The target is a DUF1579 domain-containing protein from a Saprospiraceae bacterium.

Target sequence: MKKINGLVLVVCLSLGFNQLAAQENVKSQFDFWIGEWDVYKYGTDTLVGKSKISSILDGHGILEEYEAIGSKYRGTSLNKYNQLSGQWEQYYIDNSGLTLHLKGQLKEDKMILGNSVQRGEKTIQNRITWQAEPGKSSVRQTWTQLQEDTGNDKNKDSTDWALLFDGEYKPRSK

Starting nanobody, numbered sequentially along the chain: EVQLVESGGGVVQPGGSLRLSCVASRINFDASFMAWYRQTPGNQRDWLATISVDGFESYADSVKGRFTVSRDNAKNTVYLQMNSLRPEDTALYYCRDVFGVYWGQGTLVTVSS

All structures and binding effects here are computed, and none has been checked by experiment.

What happens on changing the binder's Ala31 to Asn, where the alanine in CDR1 rests against target Ser96?

Prediction: A large predicted loss, so the starting design remains the current lead. The mutant has no reliable modeled placement. This spot may be unable to accommodate a polar amide.

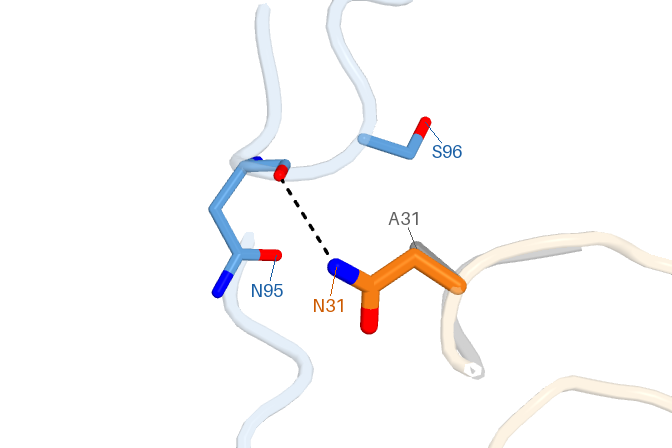
Ala31 to Asn, with the old side chain gray, the new one orange, and target Asn95 and Ser96 blue. Dashes in these pictures mark polar contacts in a single prediction; the text counts only contacts that most of the models share.

How does a mutant combining Asn28 to Tyr, Phe33 to Asn, Gly100 to Pro and Val101 to Pro fare? Asn28 and Gly100 graze the target, Phe33 meets its Trp143 and Leu164, and Val101 touches its Ile124 and makes a backbone hydrogen bond to its Lys122.

Prediction: It ranks far worse, and its position is uncertain. Lost aromatic packing or a proline-constrained CDR3 could be responsible.

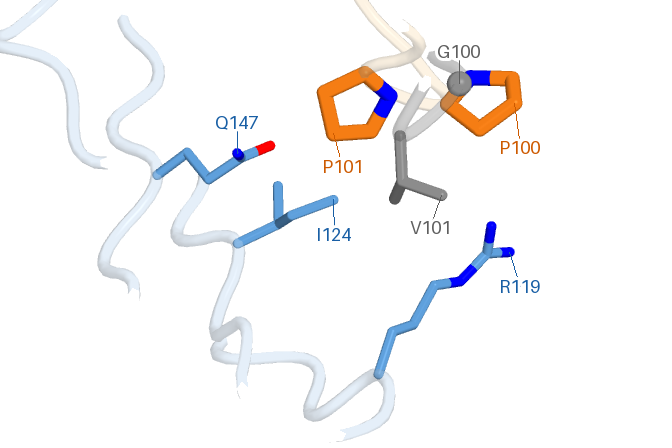
Val101 to Pro and Gly100 to Pro, overlaid on the earlier pose near target Arg119, Ile124 and Gln147.

What follows from Asp54 to Gly, Phe56 to Lys and Arg96 to Ser? Asp54 makes only glancing contact, Phe56 lies against target Lys41, Phe165 and Asp166, and Arg96 hydrogen-bonds to target Gln145 and Gln147.

Prediction: The set is expected to reduce affinity greatly. No convincing complex emerges, perhaps because the new lysine repels target Lys41 or serine cannot reach the glutamines.

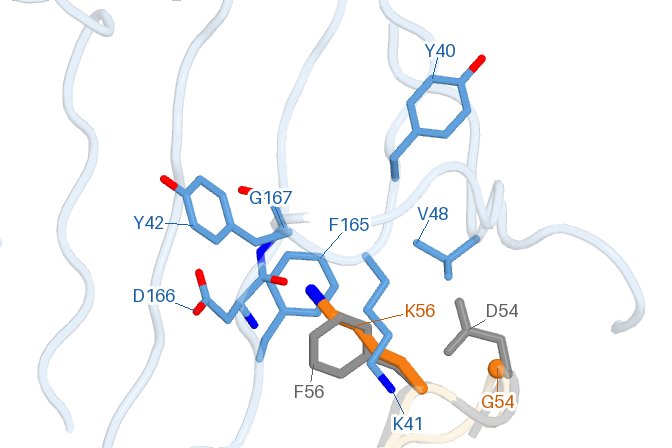
Phe56 to Lys and Asp54 to Gly, overlaid on the earlier pose near target Lys41, Val48 and Phe165.

Thr50 in CDR2 hydrogen-bonds to the backbone of target Leu163 and touches target Leu164. What does Thr50 to Trp do?

Prediction: It gives a far poorer predicted binder with no dependable pose. The indole probably crowds this target strand, and the bonding hydroxyl is gone.

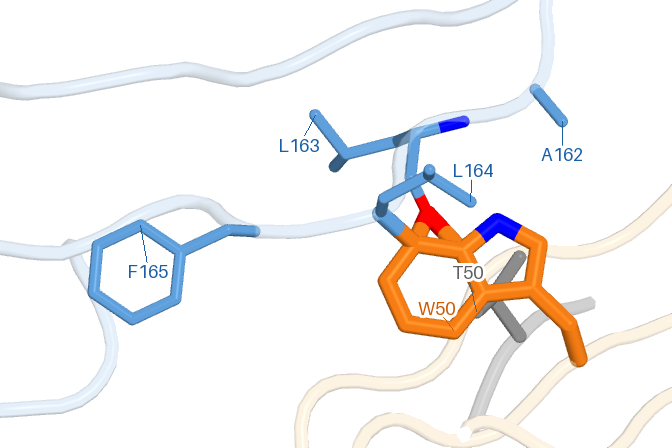
Thr50 to Trp beside target Ala162 through Phe165.

Asp30 in CDR1 has no consistent target contact. What comes of Asp30 to Glu?

Prediction: A predicted gain, making this mutant the current lead. Glu30 rests on target Lys72, and binder Ser52 and Phe56 gain contacts with target Leu164. The extra methylene plausibly lets the acid reach the positive lysine.

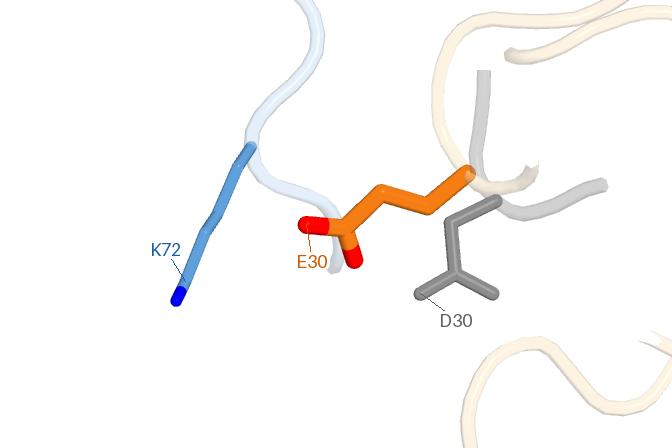
Asp30 to Glu beside target Lys72.

How do Ala31 to Gln, Ser58 to Gly and Gly100 to Ser perform together? Ala31 now sits against target Tyr73, Asn95 and Ser96, Ser58 bonds to target Leu163's backbone, and Gly100's backbone bonds to target Arg119.

Prediction: The mutant ranks far worse. The binder shifts, Gln31 retains only target Ser96, and both hydrogen bonds disappear. Any of these losses could contribute.

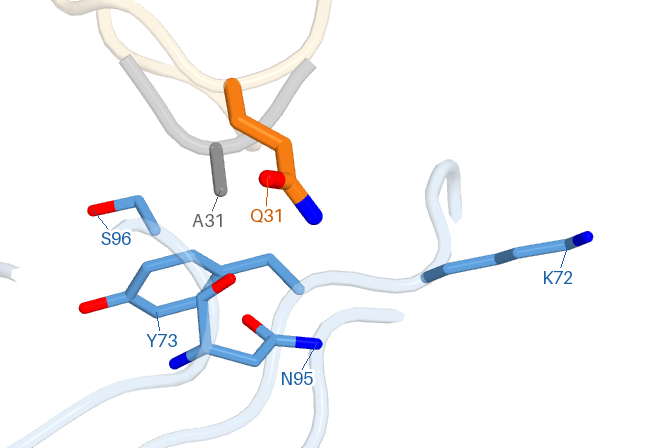
Ala31 to Gln among target Lys72, Tyr73, Asn95 and Ser96.

What is the effect of Asp54 to Ser in CDR2, where the aspartate now hydrogen-bonds to target Tyr66 and touches target Phe165?

Prediction: The edit is expected to enhance affinity and joins the current lead. In a shifted pose, Ser54 meets target Tyr73, while binder Trp47 and Thr50 engage target Leu163. A small neutral residue may suit these aromatic surroundings better than a charge.

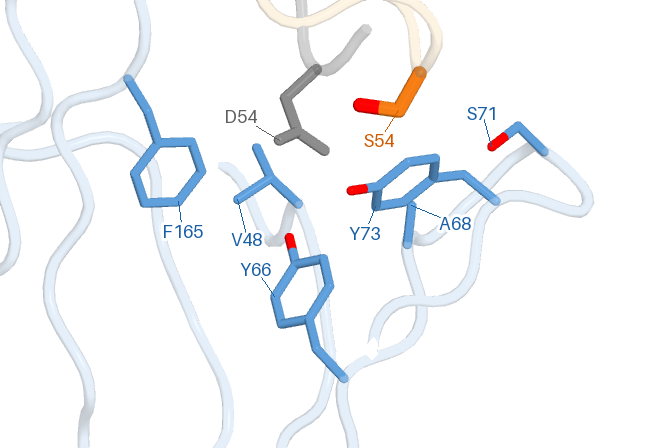
Asp54 to Ser near target Tyr66, Tyr73 and Phe165.

Phe99 in CDR3 leans on target Leu98 and Trp143, and its backbone bonds to target Arg119. How does Phe99 to Ser compare?

Prediction: It ranks about the same and is not adopted. The backbone bond survives while the packing goes, suggesting that the ring adds little.

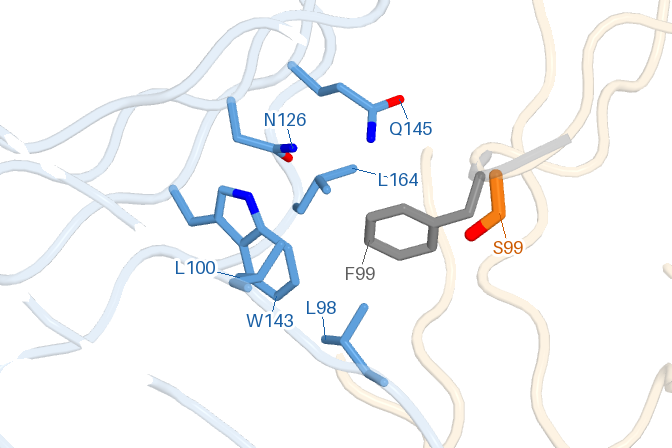
Phe99 to Ser near target Leu98 and Trp143.

What results from Phe33 to Tyr, Val53 to Leu, Glu57 to His and Arg96 to Asn? On the target, Phe33 contacts Trp143 and Leu164, Val53 touches Tyr73, Glu57's backbone bonds to Lys41, and Arg96 engages Gln145 and Gln147.

Prediction: A predicted loss. The first three positions keep their partners, but Asn96 bonds only to target Gln147. Its shorter reach may matter, although this mutant does not isolate it.

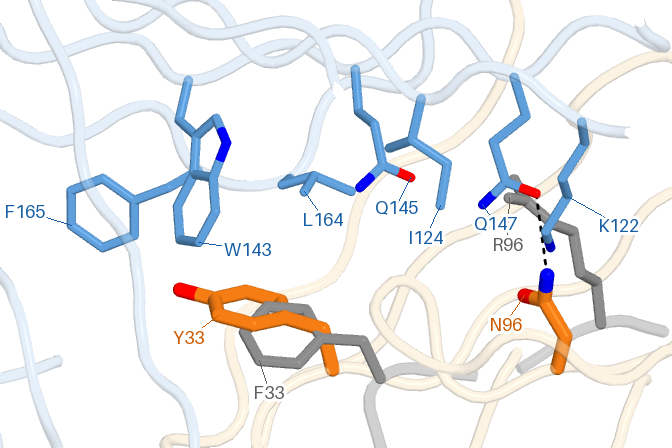
Phe33 to Tyr and Arg96 to Asn near target Trp143, Gln145, Gln147 and Leu164.

Val101 in CDR3 rests against target Arg119 and Lys122. What happens with Val101 to Asp?

Prediction: The mutant ranks worse. Asp101 forms salt bridges with both, but binder Phe33 loses target Trp143 and binder Ser54 loses target Tyr73. In this setting, the charge pairing may not repay the packing lost elsewhere.

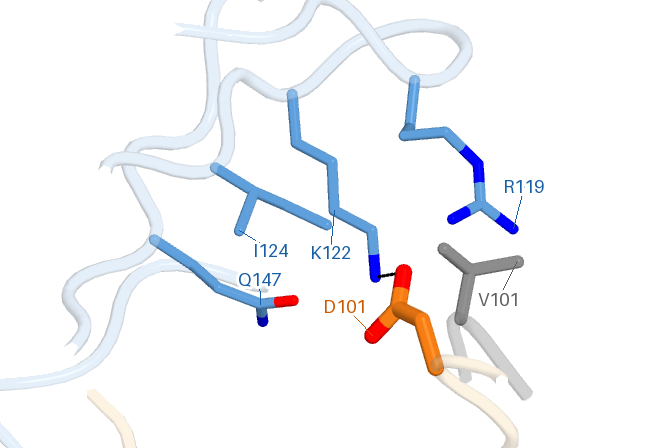
Val101 to Asp near target Arg119 and Lys122, with the old binder overlaid on the new pose.

What about Phe33 to Leu, Val53 to Ala, Ser58 to Ala and Val98 to Ile? Phe33 touches target Trp143 and shares target Leu164 with Val98, while Val53 meets target Tyr73 and Ser58 bonds to target Leu163.

Prediction: This is a much poorer predicted binder that cannot be placed reliably. Several modest changes in shape may together spoil the hydrophobic fit.

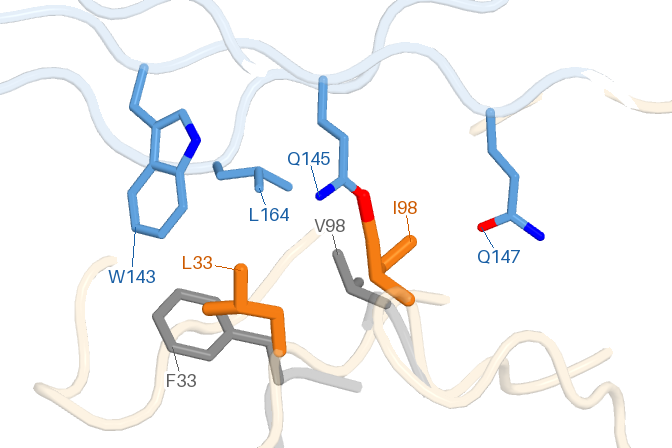
Val98 to Ile and Phe33 to Leu near target Trp143 and Leu164.

Where do Phe56 to Trp, Arg96 to Ser and Val101 to Tyr leave the design? Phe56 contacts target Lys41, Val48, Phe165 and Asp166, Arg96 engages target Gln145 and Gln147, and Val101 meets target Arg119 and Lys122.

Prediction: Affinity is expected to fall sharply. Both new rings find contacts in a shifted pose, but Ser96 has no steady partner. This again hints that the arginine is useful.

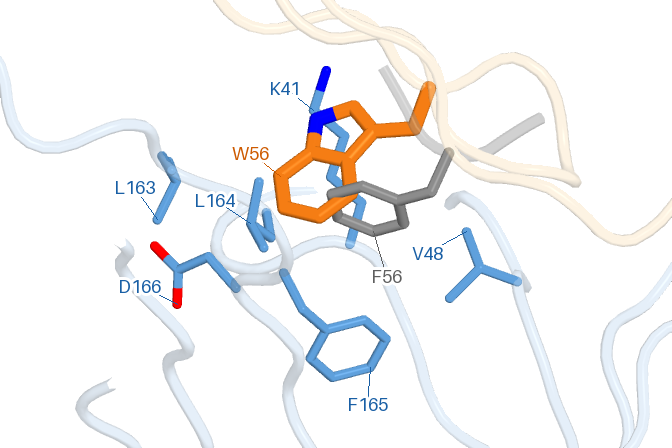
Phe56 to Trp near target Lys41, Phe165 and Asp166.

How does the binder respond to Ser54 to Ile, Glu57 to Tyr, Ser58 to Trp and Phe99 to Asp? The old residues' target partners include Tyr73, Lys41, Leu163 and Trp143, respectively.

Prediction: It ranks far worse, with no trustworthy pose. Added bulk in CDR2 or a charge beside hydrophobic target residues could explain this.

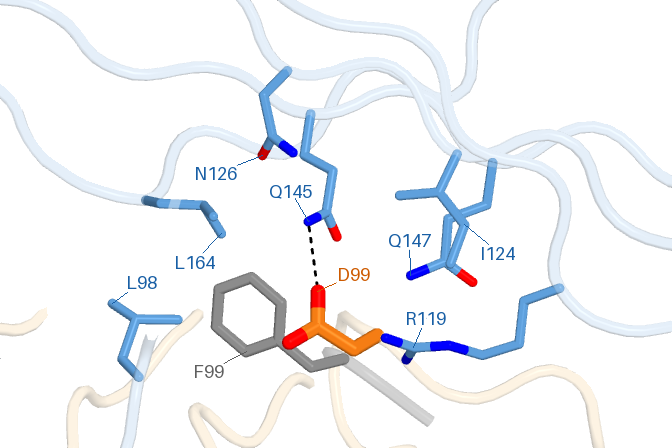
Phe99 to Asp near target Leu98, Arg119 and Ile124.

What does Phe56 to Ala do, given the ring's contacts with target Lys41, Val48, Phe165 and Asp166?

Prediction: It is expected to reduce affinity. Ala56 merely brushes target Lys41 and Val48, so a methyl group apparently cannot replace the ring's broad contact in this design.

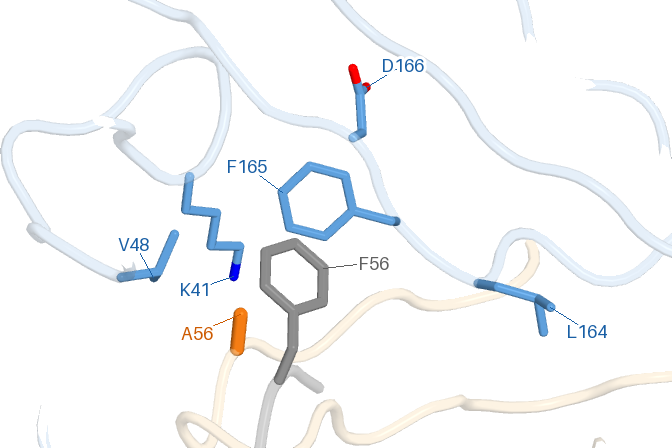
Phe56 to Ala near target Lys41, Val48, Phe165 and Asp166.

What comes of combining Val53 to Pro, Phe99 to Ser and Val101 to Asp? Val53 touches target Tyr73, Phe99 lies on target Leu98 and Trp143, and Val101 meets target Arg119 and Lys122.

Prediction: The mutant is a better predicted binder, and all three edits enter the current lead. The pose shifts, with Pro53 against target Tyr73, Ser99 bonding to target Ser96, and Asp101 salt-bridged to target Lys122. Alone, Ser99 changes little and Asp101 ranks worse, so the proline or the combination may permit a more favorable fit.

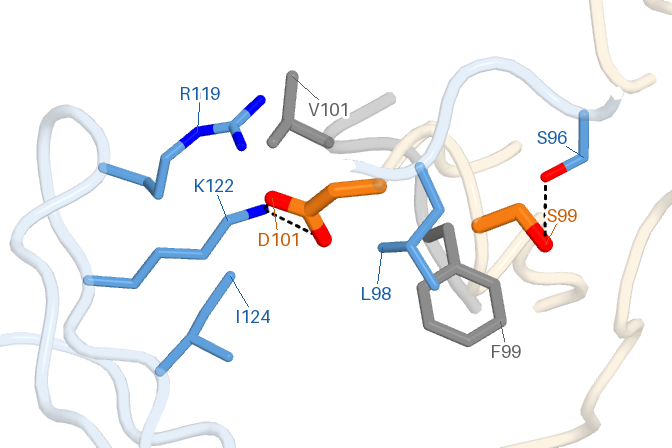
Phe99 to Ser and Val101 to Asp near target Ser96, Arg119 and Lys122, with the old binder overlaid on the new pose.

How do Asn28 to Asp, Ser32 to His, Ser52 to Thr and Phe56 to Ala fare? Asn28 bonds to target Asn95's backbone, Ser32 grazes target Ser96, Ser52 lacks a steady partner, and Phe56 covers target Lys41 and Leu164 through Asp166.

Prediction: A predicted gain, carrying all four into the current lead. Asp28 forms a salt bridge with target Lys72, His32 rests on target Ser96, Thr52 skims target Leu164 and Phe165, and Ala56 keeps only target Lys41. The CDR1 contacts may outweigh the missing ring, though no single edit can be credited.

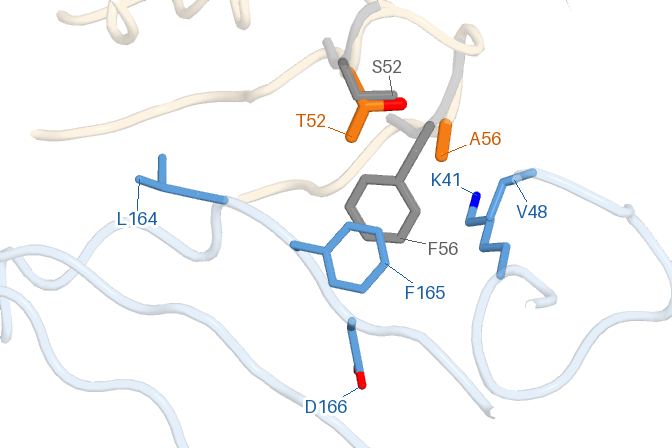
Phe56 to Ala and Ser52 to Thr near target Lys41, Leu164 and Phe165.

Binder Ala31 nestles against target Tyr73, Asn95 and Ser96. What follows from Ala31 to Val?

Prediction: Expected affinity is essentially unchanged, and alanine stays. Val31 keeps these contacts and adds target Lys72, suggesting room for a slightly larger nonpolar group but no reward for it.

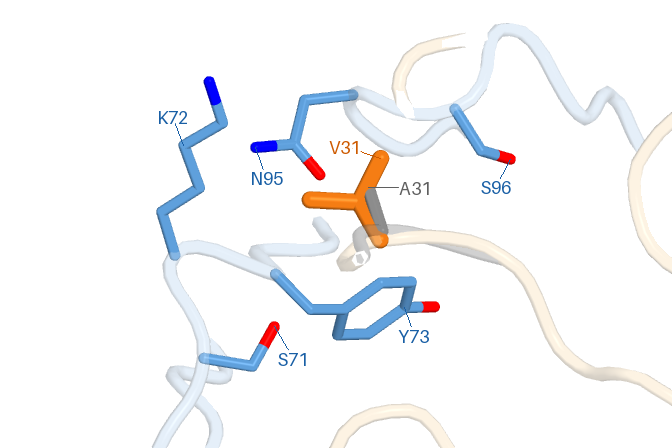
Ala31 to Val among target Lys72, Tyr73, Asn95 and Ser96.

The best design overall carries Asn28 to Asp, Asp30 to Glu, Ser32 to His, Ser52 to Thr, Val53 to Pro, Asp54 to Ser, Phe56 to Ala, Phe99 to Ser and Val101 to Asp. It ranks far better than the start and has a confidently modeled interface.

Final sequence: EVQLVESGGGVVQPGGSLRLSCVASRIDFEAHFMAWYRQTPGNQRDWLATITPSGAESYADSVKGRFTVSRDNAKNTVYLQMNSLRPEDTALYYCRDVSGDYWGQGTLVTVSS

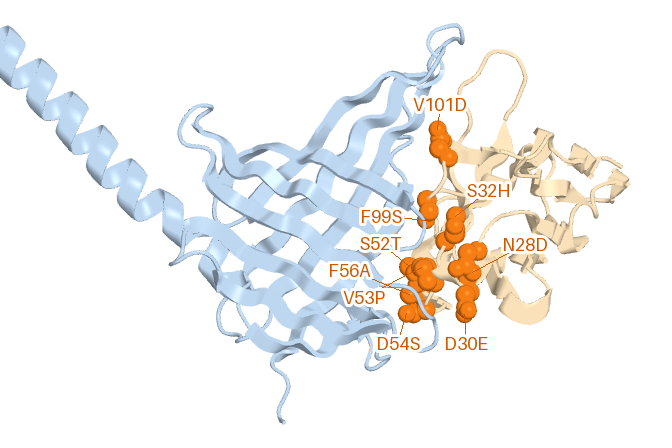
The final complex, with the target pale blue, the binder pale orange and the changed side chains as orange spheres.

For this target, the predictions favor a hydrophobic center, with binder Phe33 against target Trp143 and Leu164, supported by binder Trp47, Pro53 and Val98. Around it, they favor a compact Thr50 bonding to target Leu163's backbone, a small neutral Ser54, and alanine or valine at binder position 31. Acidic binder residues at 28 and 30 suit target Lys72, and the long Arg96 appears suited to target Gln145 and Gln147, though it is never edited alone.

Binder Asp101 pairs with target Arg119 and Lys122, but like Ala56 it is a predicted loss alone and is accepted only alongside other edits. The ring at binder position 99 appears dispensable. The predictions argue against an amide at 31 and great bulk at 50 and, less certainly because the edits come in groups, against shrinking Phe33 or Arg96 or placing prolines at 100 and 101.